# Designing a nanobody against a VOC family protein

The target is a VOC family protein from Actinomycetota. The binding site centers on an acidic stretch running from a strand through a loop into a helix, with a second strand and helix alongside.

Target sequence: MFNRMHHVCIVVKDITAAEKYYESVGIGPWLDYPPLADYVELDVPDLDGFMSTQYRYINIDNMQIQLCQPGPGTPQAKFLAEHGEGVFHLGFEVADCDASEASARADGMEVLMRGRRSDGSGFTYFDTPGAGVVLEIRQSPK

Starting nanobody: QVQLQESGGGLVQPGGSLRLSCAASGTILSRNTNGWYRQAPGKERELVASITGRGSTKYAESVEGRFTISRDNVKNTLYLQMNSLKPEDTAMYYCRDSPNPSWGQGTQVTVSS

In silico complex, binder last:
């Protein structure tokens, strides 16, 4: 399941300043992330923090880079407080988020947060203690 | 259609207790993060307490140690036990199921001597 890399997510303190810096070095333009309100299932540590998190993205060749300015109480905000700005997670495309999540849980991985749209697409983040970065599986909307 | 029905509010003296209930239909509360919010007249709605699908809880500083959020997954019902009530707890209380953007009618809590 961790064999189709989709994106790298960088947590930053000020997403507007980060966008401007990257544009000044030729990485841009940045796009607004799709609305977080499309999830019909949402199990996250802090709902208001999750919904207030800002995302931007850019597709470069076959990869996506995301910028994240986290809302309070999110895992990304904890990362920012403990480690500063940096790469928070790696995202991997999967065909079926529920099937892949079940397989990862059977292998002993712990779910950090998850969301699902009405078509079953969405995301799951896994806790990766001692491994440096969070791993995400994601399924694109149909 | 998701429906959330708050109940259990009322008039109570300072130091008293109330238990709020939120019966849910059209959603399974245990799959989502749920929360209780409150809004006093002329103020913004604020988070009081939340509980994740896995059962982890968080509280606003103003209510920690006095309020307890819980969920009955069989009845699909969210609760807020409110102890040691103070006049500043007077507000309309609303429950929320995280993906549902709609608010219910709420339940009024009034703390006065």
């Amino acid at each position: 399941m961790f064999n189709r890399m989709h994106h790298v997510c960088i947590v930053v303190k000020d997403i507007t300043a980060a966008e401007k810096y990257y544009e000044s070095v030729g990485i841009g333009p940045w796009l607004d992330y799709p609305p977080l309100a499309d999830y019909v299932e949402l199990d996250v540590p802090d709902l208001d923090g999750f919904m207030s998190t800002q995302y931007r993205y850019i597709n470069i060749d076959n990869m996506q880079i995301q910028l994240c300015q986290p809302g309070p109480g999110t895992p990304q905000a904890k990362f920012l407080a403990e480690h500063g700005e940096g790469v928070f997670h790696l995202g991997f495309e999967v065909a079926d988020c529920d099937a892949s999540e079940a397989s990862a849980r059977a292998d002993g991985m712990e779910v950090l947060m998850r969301g699902r749209r009405s078509d079953g697409s969405g995301f799951t983040y896994f806790d990766t203690p001692g491994a440096g970065v969070v791993l995400e599986i994601r399924q694109s909307p149909k | 259609q998701v429906q959330l029905q708050e109940s259990g509010g009322g008039l109570v003296q300072p130091g008293g207790s109330l238990r709020l209930s939120c019966a849910a239909s059209g959603t399974i509360l245990s799959r989502n993060t749920n929360g209780w919010y409150r809004q006093a007249p002329g103020k913004e709605r604020e988070l009081v307490a939340s509980i994740t699908g896995r059962g982890s809880t968080k509280y606003a500083e103003s209510v920690e140690g006095r309020f307890t959020i819980s969920r009955d997954n069989v009845k699909n019902t969210l609760y807020l036990q409110m102890n040691s009530l103070k006049p500043e707890d007077t507000a309309m209380y609303y429950c929320r199921d995280s993906p549902n953007p709609s608010w219910g009618q709420g339940t009024q809590v009034t703390v006065s001597s």

All structures and binding effects here are computed, and none has been tested experimentally. Numbering is sequential along each chain rather than by antibody convention. Residues belong to the binder unless labeled as the target's.

Initially, CDR1 follows target E41 to V44, CDR2 faces target D43 and D46, CDR3 meets target V40, L42 and L47, and framework Y37 hydrogen-bonds to target D48. Each variant is built on the baseline, the best design so far.

## 1. N32→R and P99→F

N32 in CDR1 hydrogen-bonds to the backbone of target L42, while P99 in CDR3 rests against target V40 and E41. According to the prediction, the variant binds far worse than the baseline. It has no reliable placement, perhaps because larger side chains crowd the target strand.

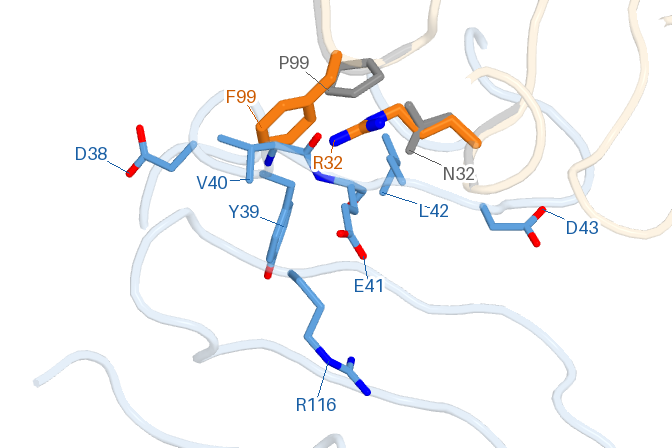
N32→R and P99→F overlaid on the earlier pose near target V40, E41 and L42, with old side chains gray, new ones orange and target residues blue. The close-ups each come from a single predicted structure, whose polar contacts are dashed; some don't hold up in repeat predictions, and the text doesn't count them.

## 2. T33→Y, R54→Y and R96→F

T33 hydrogen-bonds to the backbone of target L42 and V44, R54 forms a salt bridge with target D43, and R96 contacts target L47. If these substitutions go ahead, the baseline is expected to remain much the better binder. The variant's position is uncertain. Removing positive charge opposite an acidic surface may contribute.

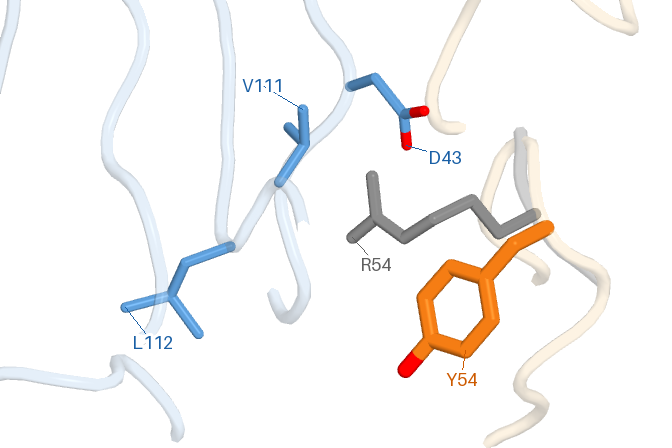
R54→Y overlaid on the earlier pose near target D43, V111 and L112.

## 3. T52→R and N100→A

T52 in CDR2 only grazes target D43, V44 and P45, and N100 in CDR3 has no lasting contact. This variant is predicted to be a stronger binder and becomes the baseline.

R52 lies along that loop, forms a salt bridge with target D43, and hydrogen-bonds to the backbone of target D43, V44 and L112. Arginine's reach and branched, hydrogen-donating tip plausibly explain the gain, although A100, still out of contact, is not tested separately. T33 gains a hydrogen bond to target D43, and K58 one to the backbone of target P45. R54 now sits near the like-charged target R105.

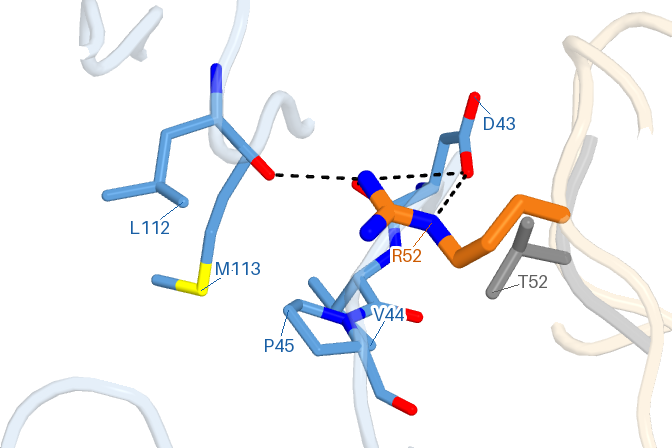
T52→R beside target D43, V44, P45 and L112.

## 4. R31→L and K58→R

R31 in CDR1 forms a salt bridge with target E41, as K58 in CDR2 does with target D46. With both substitutions introduced, predicted affinity falls sharply. No dependable complex emerges. Leucine cannot pair with a carboxylate, a likely cost, though the longer arginine may also fit poorly.

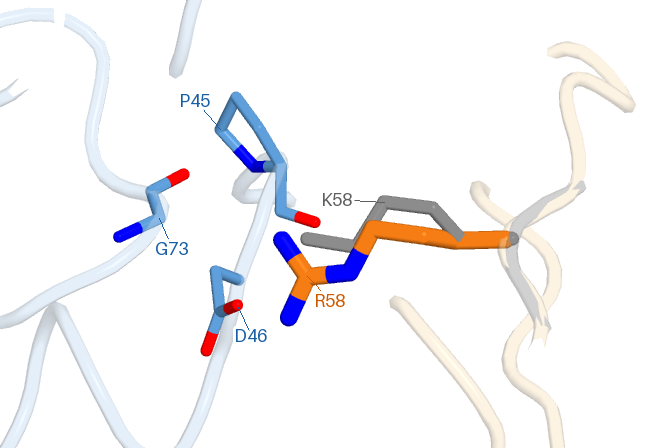
K58→R overlaid on the earlier pose near target P45 and D46.

## 5. R31→F, N32→D and P99→E

All three original residues touch target E41, and N32 also bonds to the backbone of target L42. Set against the baseline, the variant shows far inferior predicted binding. Its placement is unresolved. Removing a positive charge and adding acids near a glutamate probably creates repulsion.

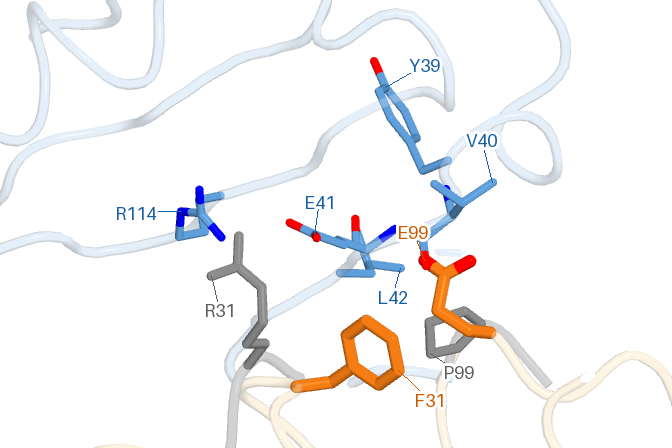
R31→F and P99→E overlaid on the earlier pose near target V40 and E41.

## 6. R31→Q and R54→S

R31 pairs with target E41, whereas R54 lies near the positive target R105. Owing to these substitutions, the modeled complex weakens greatly. Its geometry is uncertain. Any relief of repulsion from serine seems insufficient, and neutral glutamine cannot preserve the salt bridge.

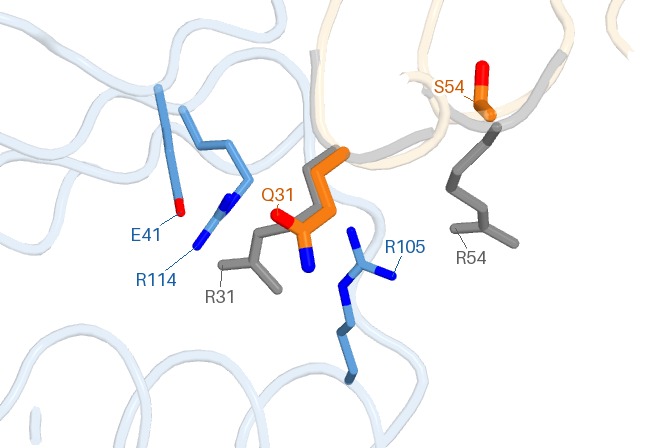
R31→Q and R54→S overlaid on the earlier pose near target E41 and R105.

## 7. G53→Y and K58→R

The backbone of G53 hydrogen-bonds to target D43, and K58 engages target P45 and D46. According to the prediction, this variant binds much worse than the baseline. It finds no convincing orientation. CDR2 may need glycine's compactness or flexibility, but K58→R could share the blame.

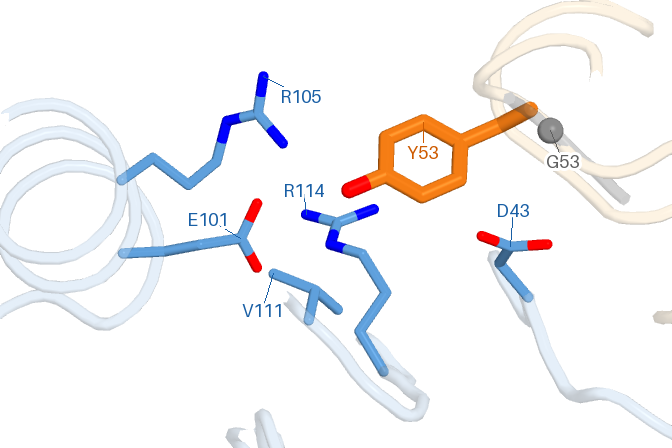
G53→Y near target D43, E101, R105 and V111.

## 8. R31→M and K58→L

R31 and K58 supply the salt bridges to target E41 and D46. If both are replaced this way, the baseline is expected to bind far better than the variant. No trustworthy arrangement results, plausibly because nonpolar side chains leave both acids without partners.

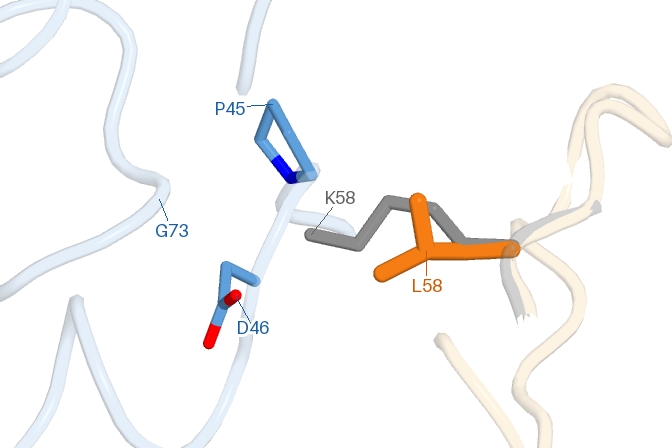
K58→L overlaid on the earlier pose near target P45 and D46.

## 9. I28→D and S98→L

I28 in CDR1 has no persistent contact. S98 in CDR3 hydrogen-bonds to the backbone of target L42 and touches target L47. The variant is a stronger predicted binder and takes over as the baseline.

L98 gives up the hydrogen bond but nestles among target L42, V44, L47, F50 and M51. T33 and Y37 also gain contact with target L47, while R96 loses its hold on target L47 and D48. Covering this hydrophobic patch probably helps, though D28, which stays out of contact, could contribute indirectly.

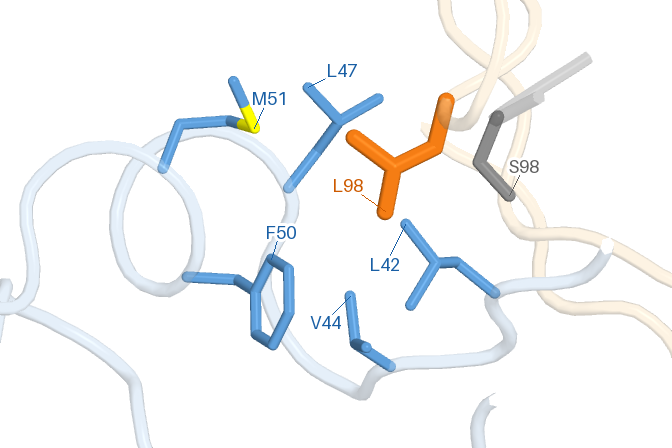
S98→L among target L42, V44, L47, F50 and M51.

## 10. T33→I and R54→K

T33 hydrogen-bonds to target L42, D43 and V44, and R54 remains near target R105. With these substitutions introduced, computed affinity drops steeply. The binder cannot be placed reliably. Lysine preserves the charge, so losing threonine's hydroxyl is the more obvious suspect.

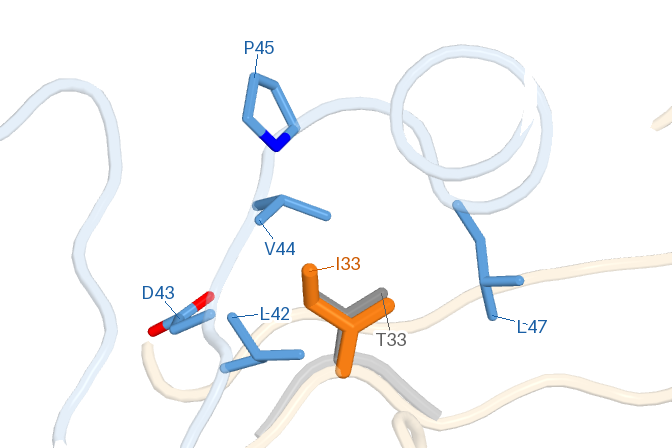
T33→I overlaid on the earlier pose near target L42, D43 and V44.

## 11. S56→R, L98→A and P99→V

S56 in CDR2 has no stable contact, L98 fills the hydrophobic patch, and P99 lies against target V40 and E41. Set against the baseline, the variant shows superior predicted binding, and all three substitutions are carried forward.

A98 touches only target L42 and L47, V99 keeps proline's partners, and R56 makes no steady contact. T33 and Y37 lose contact with target L47. These contacts do not explain the gain. Added positive charge near an acidic site or a more relaxed CDR3 might.

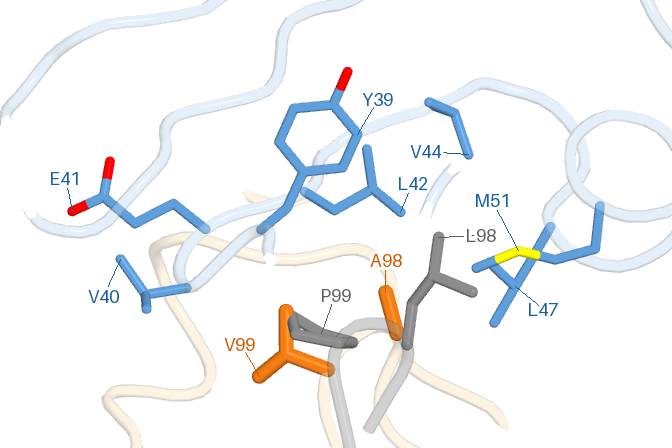
L98→A and P99→V near target V40, E41, L42 and L47.

## 12. N32→V and D97→S

N32 hydrogen-bonds to the backbone of target L42, and D97 in CDR3 merely brushes target L47. Owing to this pair, the predicted complex weakens markedly. V32 touches target E41 and L42 without that bond, and S97 stays peripheral. R31 gains a backbone bond to target L42, but R52 loses its bond to target V44 and A98 its contact with target L47, suggesting a poorer seating.

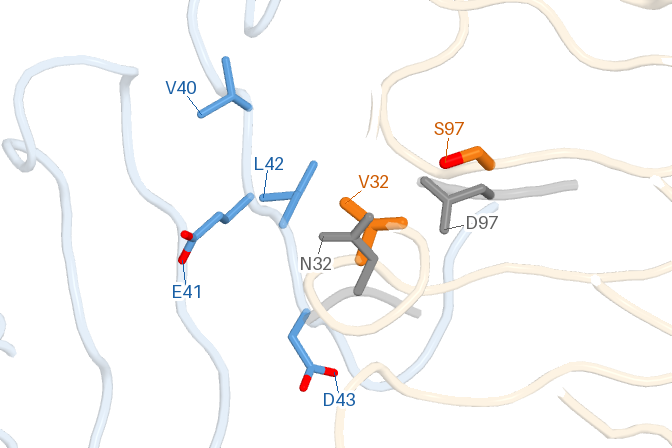
N32→V and D97→S near target V40, E41, L42 and D43.

## 13. R31→K and R52→K

R31 pairs with target E41, and R52 bonds to target D43, V44 and L112. According to the prediction, the double lysine variant binds far worse. K31 still touches target E41, and K52 target D43 and P45, but their salt bridges and the backbone bonds from position 52 vanish. Charge alone appears insufficient without arginine's length and shape.

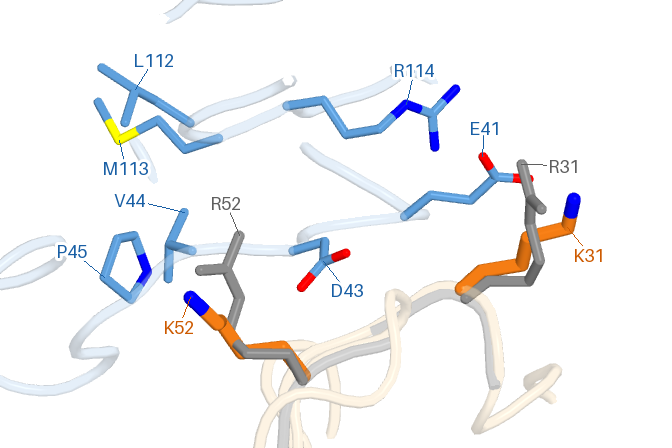
R31→K and R52→K near target E41, D43, P45 and L112.

## 14. R52→T and V99→W

R52 grips the target loop around D43, while V99 contacts target V40 and E41. If these substitutions go ahead, the baseline is expected to stay far ahead. T52 only skims the loop, K58 loses its bond to target P45, and W99 shifts to target L47, D48 and M51. The new hydrophobic contacts apparently cannot replace the lost polar network.

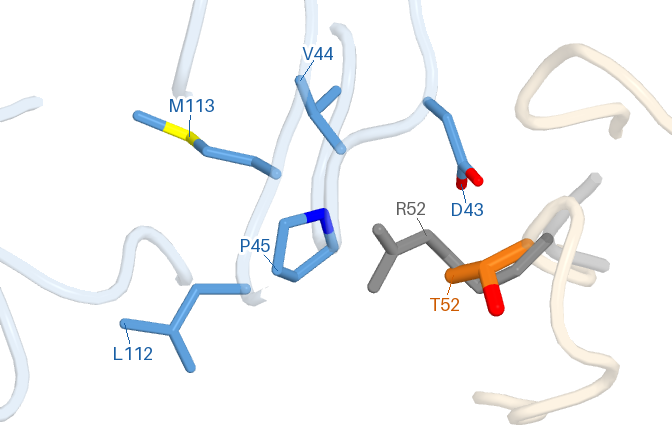
R52→T beside target D43, V44 and P45.

## 15. R52→Q and R54→N

R52 links target D43, V44 and L112, and R54 neighbors target R105. This variant is predicted to be a much weaker binder. Q52 hydrogen-bonds to target D43 but lacks the salt bridge and backbone bonds, and N54 scarcely reaches that aspartate. A new salt bridge from R56 to target E110 seems inadequate compensation.

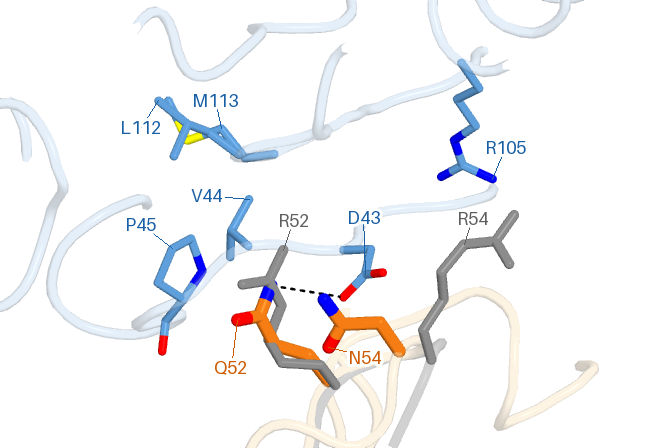
R52→Q and R54→N near target D43, V44, P45 and R105.

## 16. R31→Y, R54→Y and A98→Y

R31 pairs with target E41, R54 is near target R105, and A98 contacts target L42 and L47. With the tyrosines introduced, predicted affinity falls substantially. Y54 hydrogen-bonds to target E101 and Y98 touches target V44 and L47, but Y31 forms no salt bridge. Y37 also loses target D48, and R52 its bond to target V44, so the rings may displace established contacts.

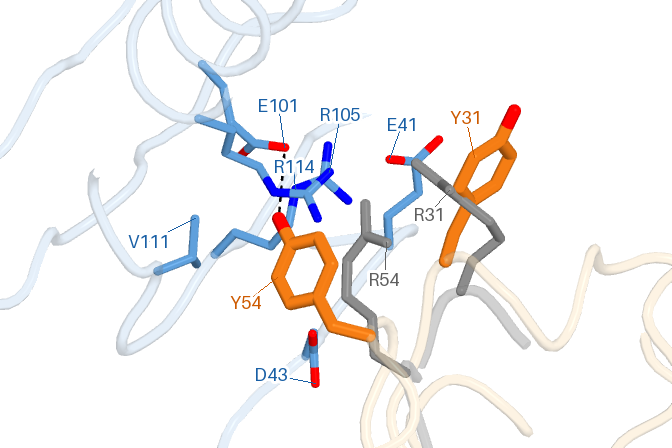
R31→Y and R54→Y near target E41, E101, R105 and V111.

## 17. R52→N, R96→K and A98→G

R52 forms a salt bridge with target D43, R96 forms one with target D48, and A98 meets target L42 and L47. Against the baseline, the variant's computed binding is far inferior. Its pose is unreliable. Each replacement shortens a contacting side chain, possibly leaving partners out of reach.

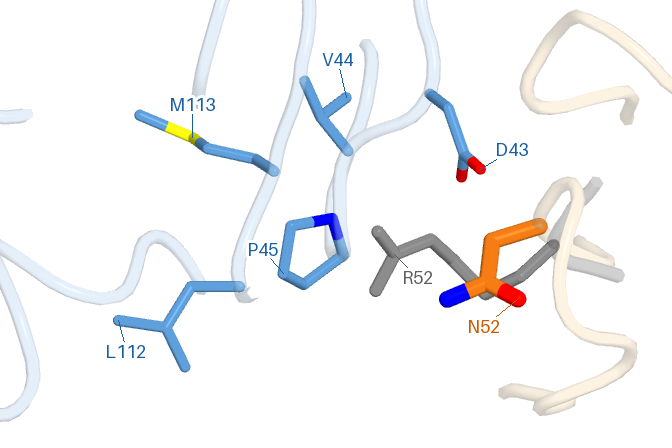
R52→N near target D43, V44, P45 and L112.

## 18. R52→V, A98→F and V99→W

R52 holds the target loop, while A98 and V99 cover target V40, E41, L42 and L47. Owing to these substitutions, the modeled complex weakens severely. No credible docking emerges. Valine cannot reproduce arginine's bonds, and adjacent aromatics may crowd CDR3.

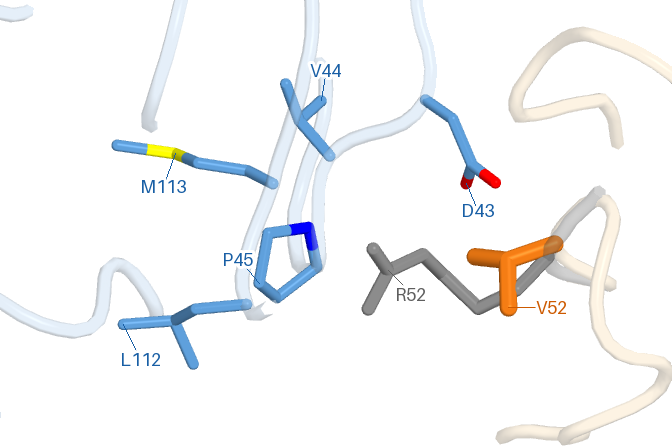
R52→V overlaid on the earlier pose near target D43, V44, P45 and L112.

## The final design and what the target wants

Variant 11 is the best overall, with a confidently modeled interface and far better predicted binding than the start. It carries I28→D, T52→R, S56→R, S98→A, P99→V and N100→A.

Final sequence: QVQLQESGGGLVQPGGSLRLSCAASGTDLSRNTNGWYRQAPGKERELVASIRGRGRTKYAESVEGRFTISRDNVKNTLYLQMNSLKPEDTAMYYCRDAVAPSWGQGTQVTVSS

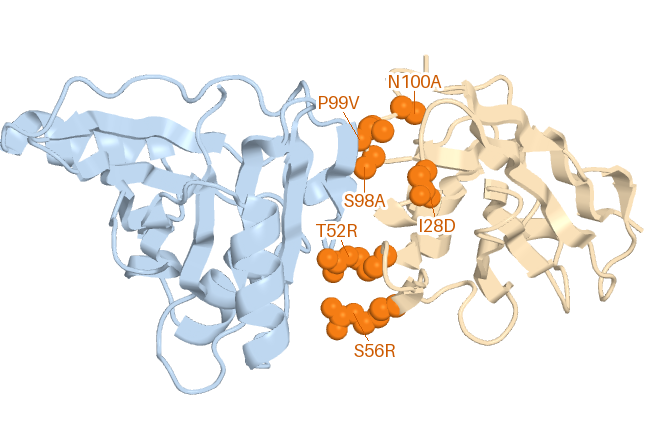
The final complex, with the target pale blue, the binder pale orange and side chains that differ from the start as orange spheres.

The predictions favor positive side chains matched to the target's acids: R31 for target E41, R52 for target D43, K58 for target D46 and R96 for target D48. Arginine seems especially suited to position 52, where it also bonds to the target backbone. Polar N32 and T33, compact G53 and framework Y37 supply further hydrogen bonds.

In CDR3, the predictions favor aliphatic residues: alanine or leucine at 98 against target L42 and L47, and valine at 99 against target V40. They disfavor neutralizing the salt bridges, exchanging lysine and arginine at these positions, adding acids beside target E41 and crowding the interface with aromatics. Every variant replacing R54 also fares worse, despite its like-charged neighbor. Because substitutions always come in groups, each single-position preference remains an inference.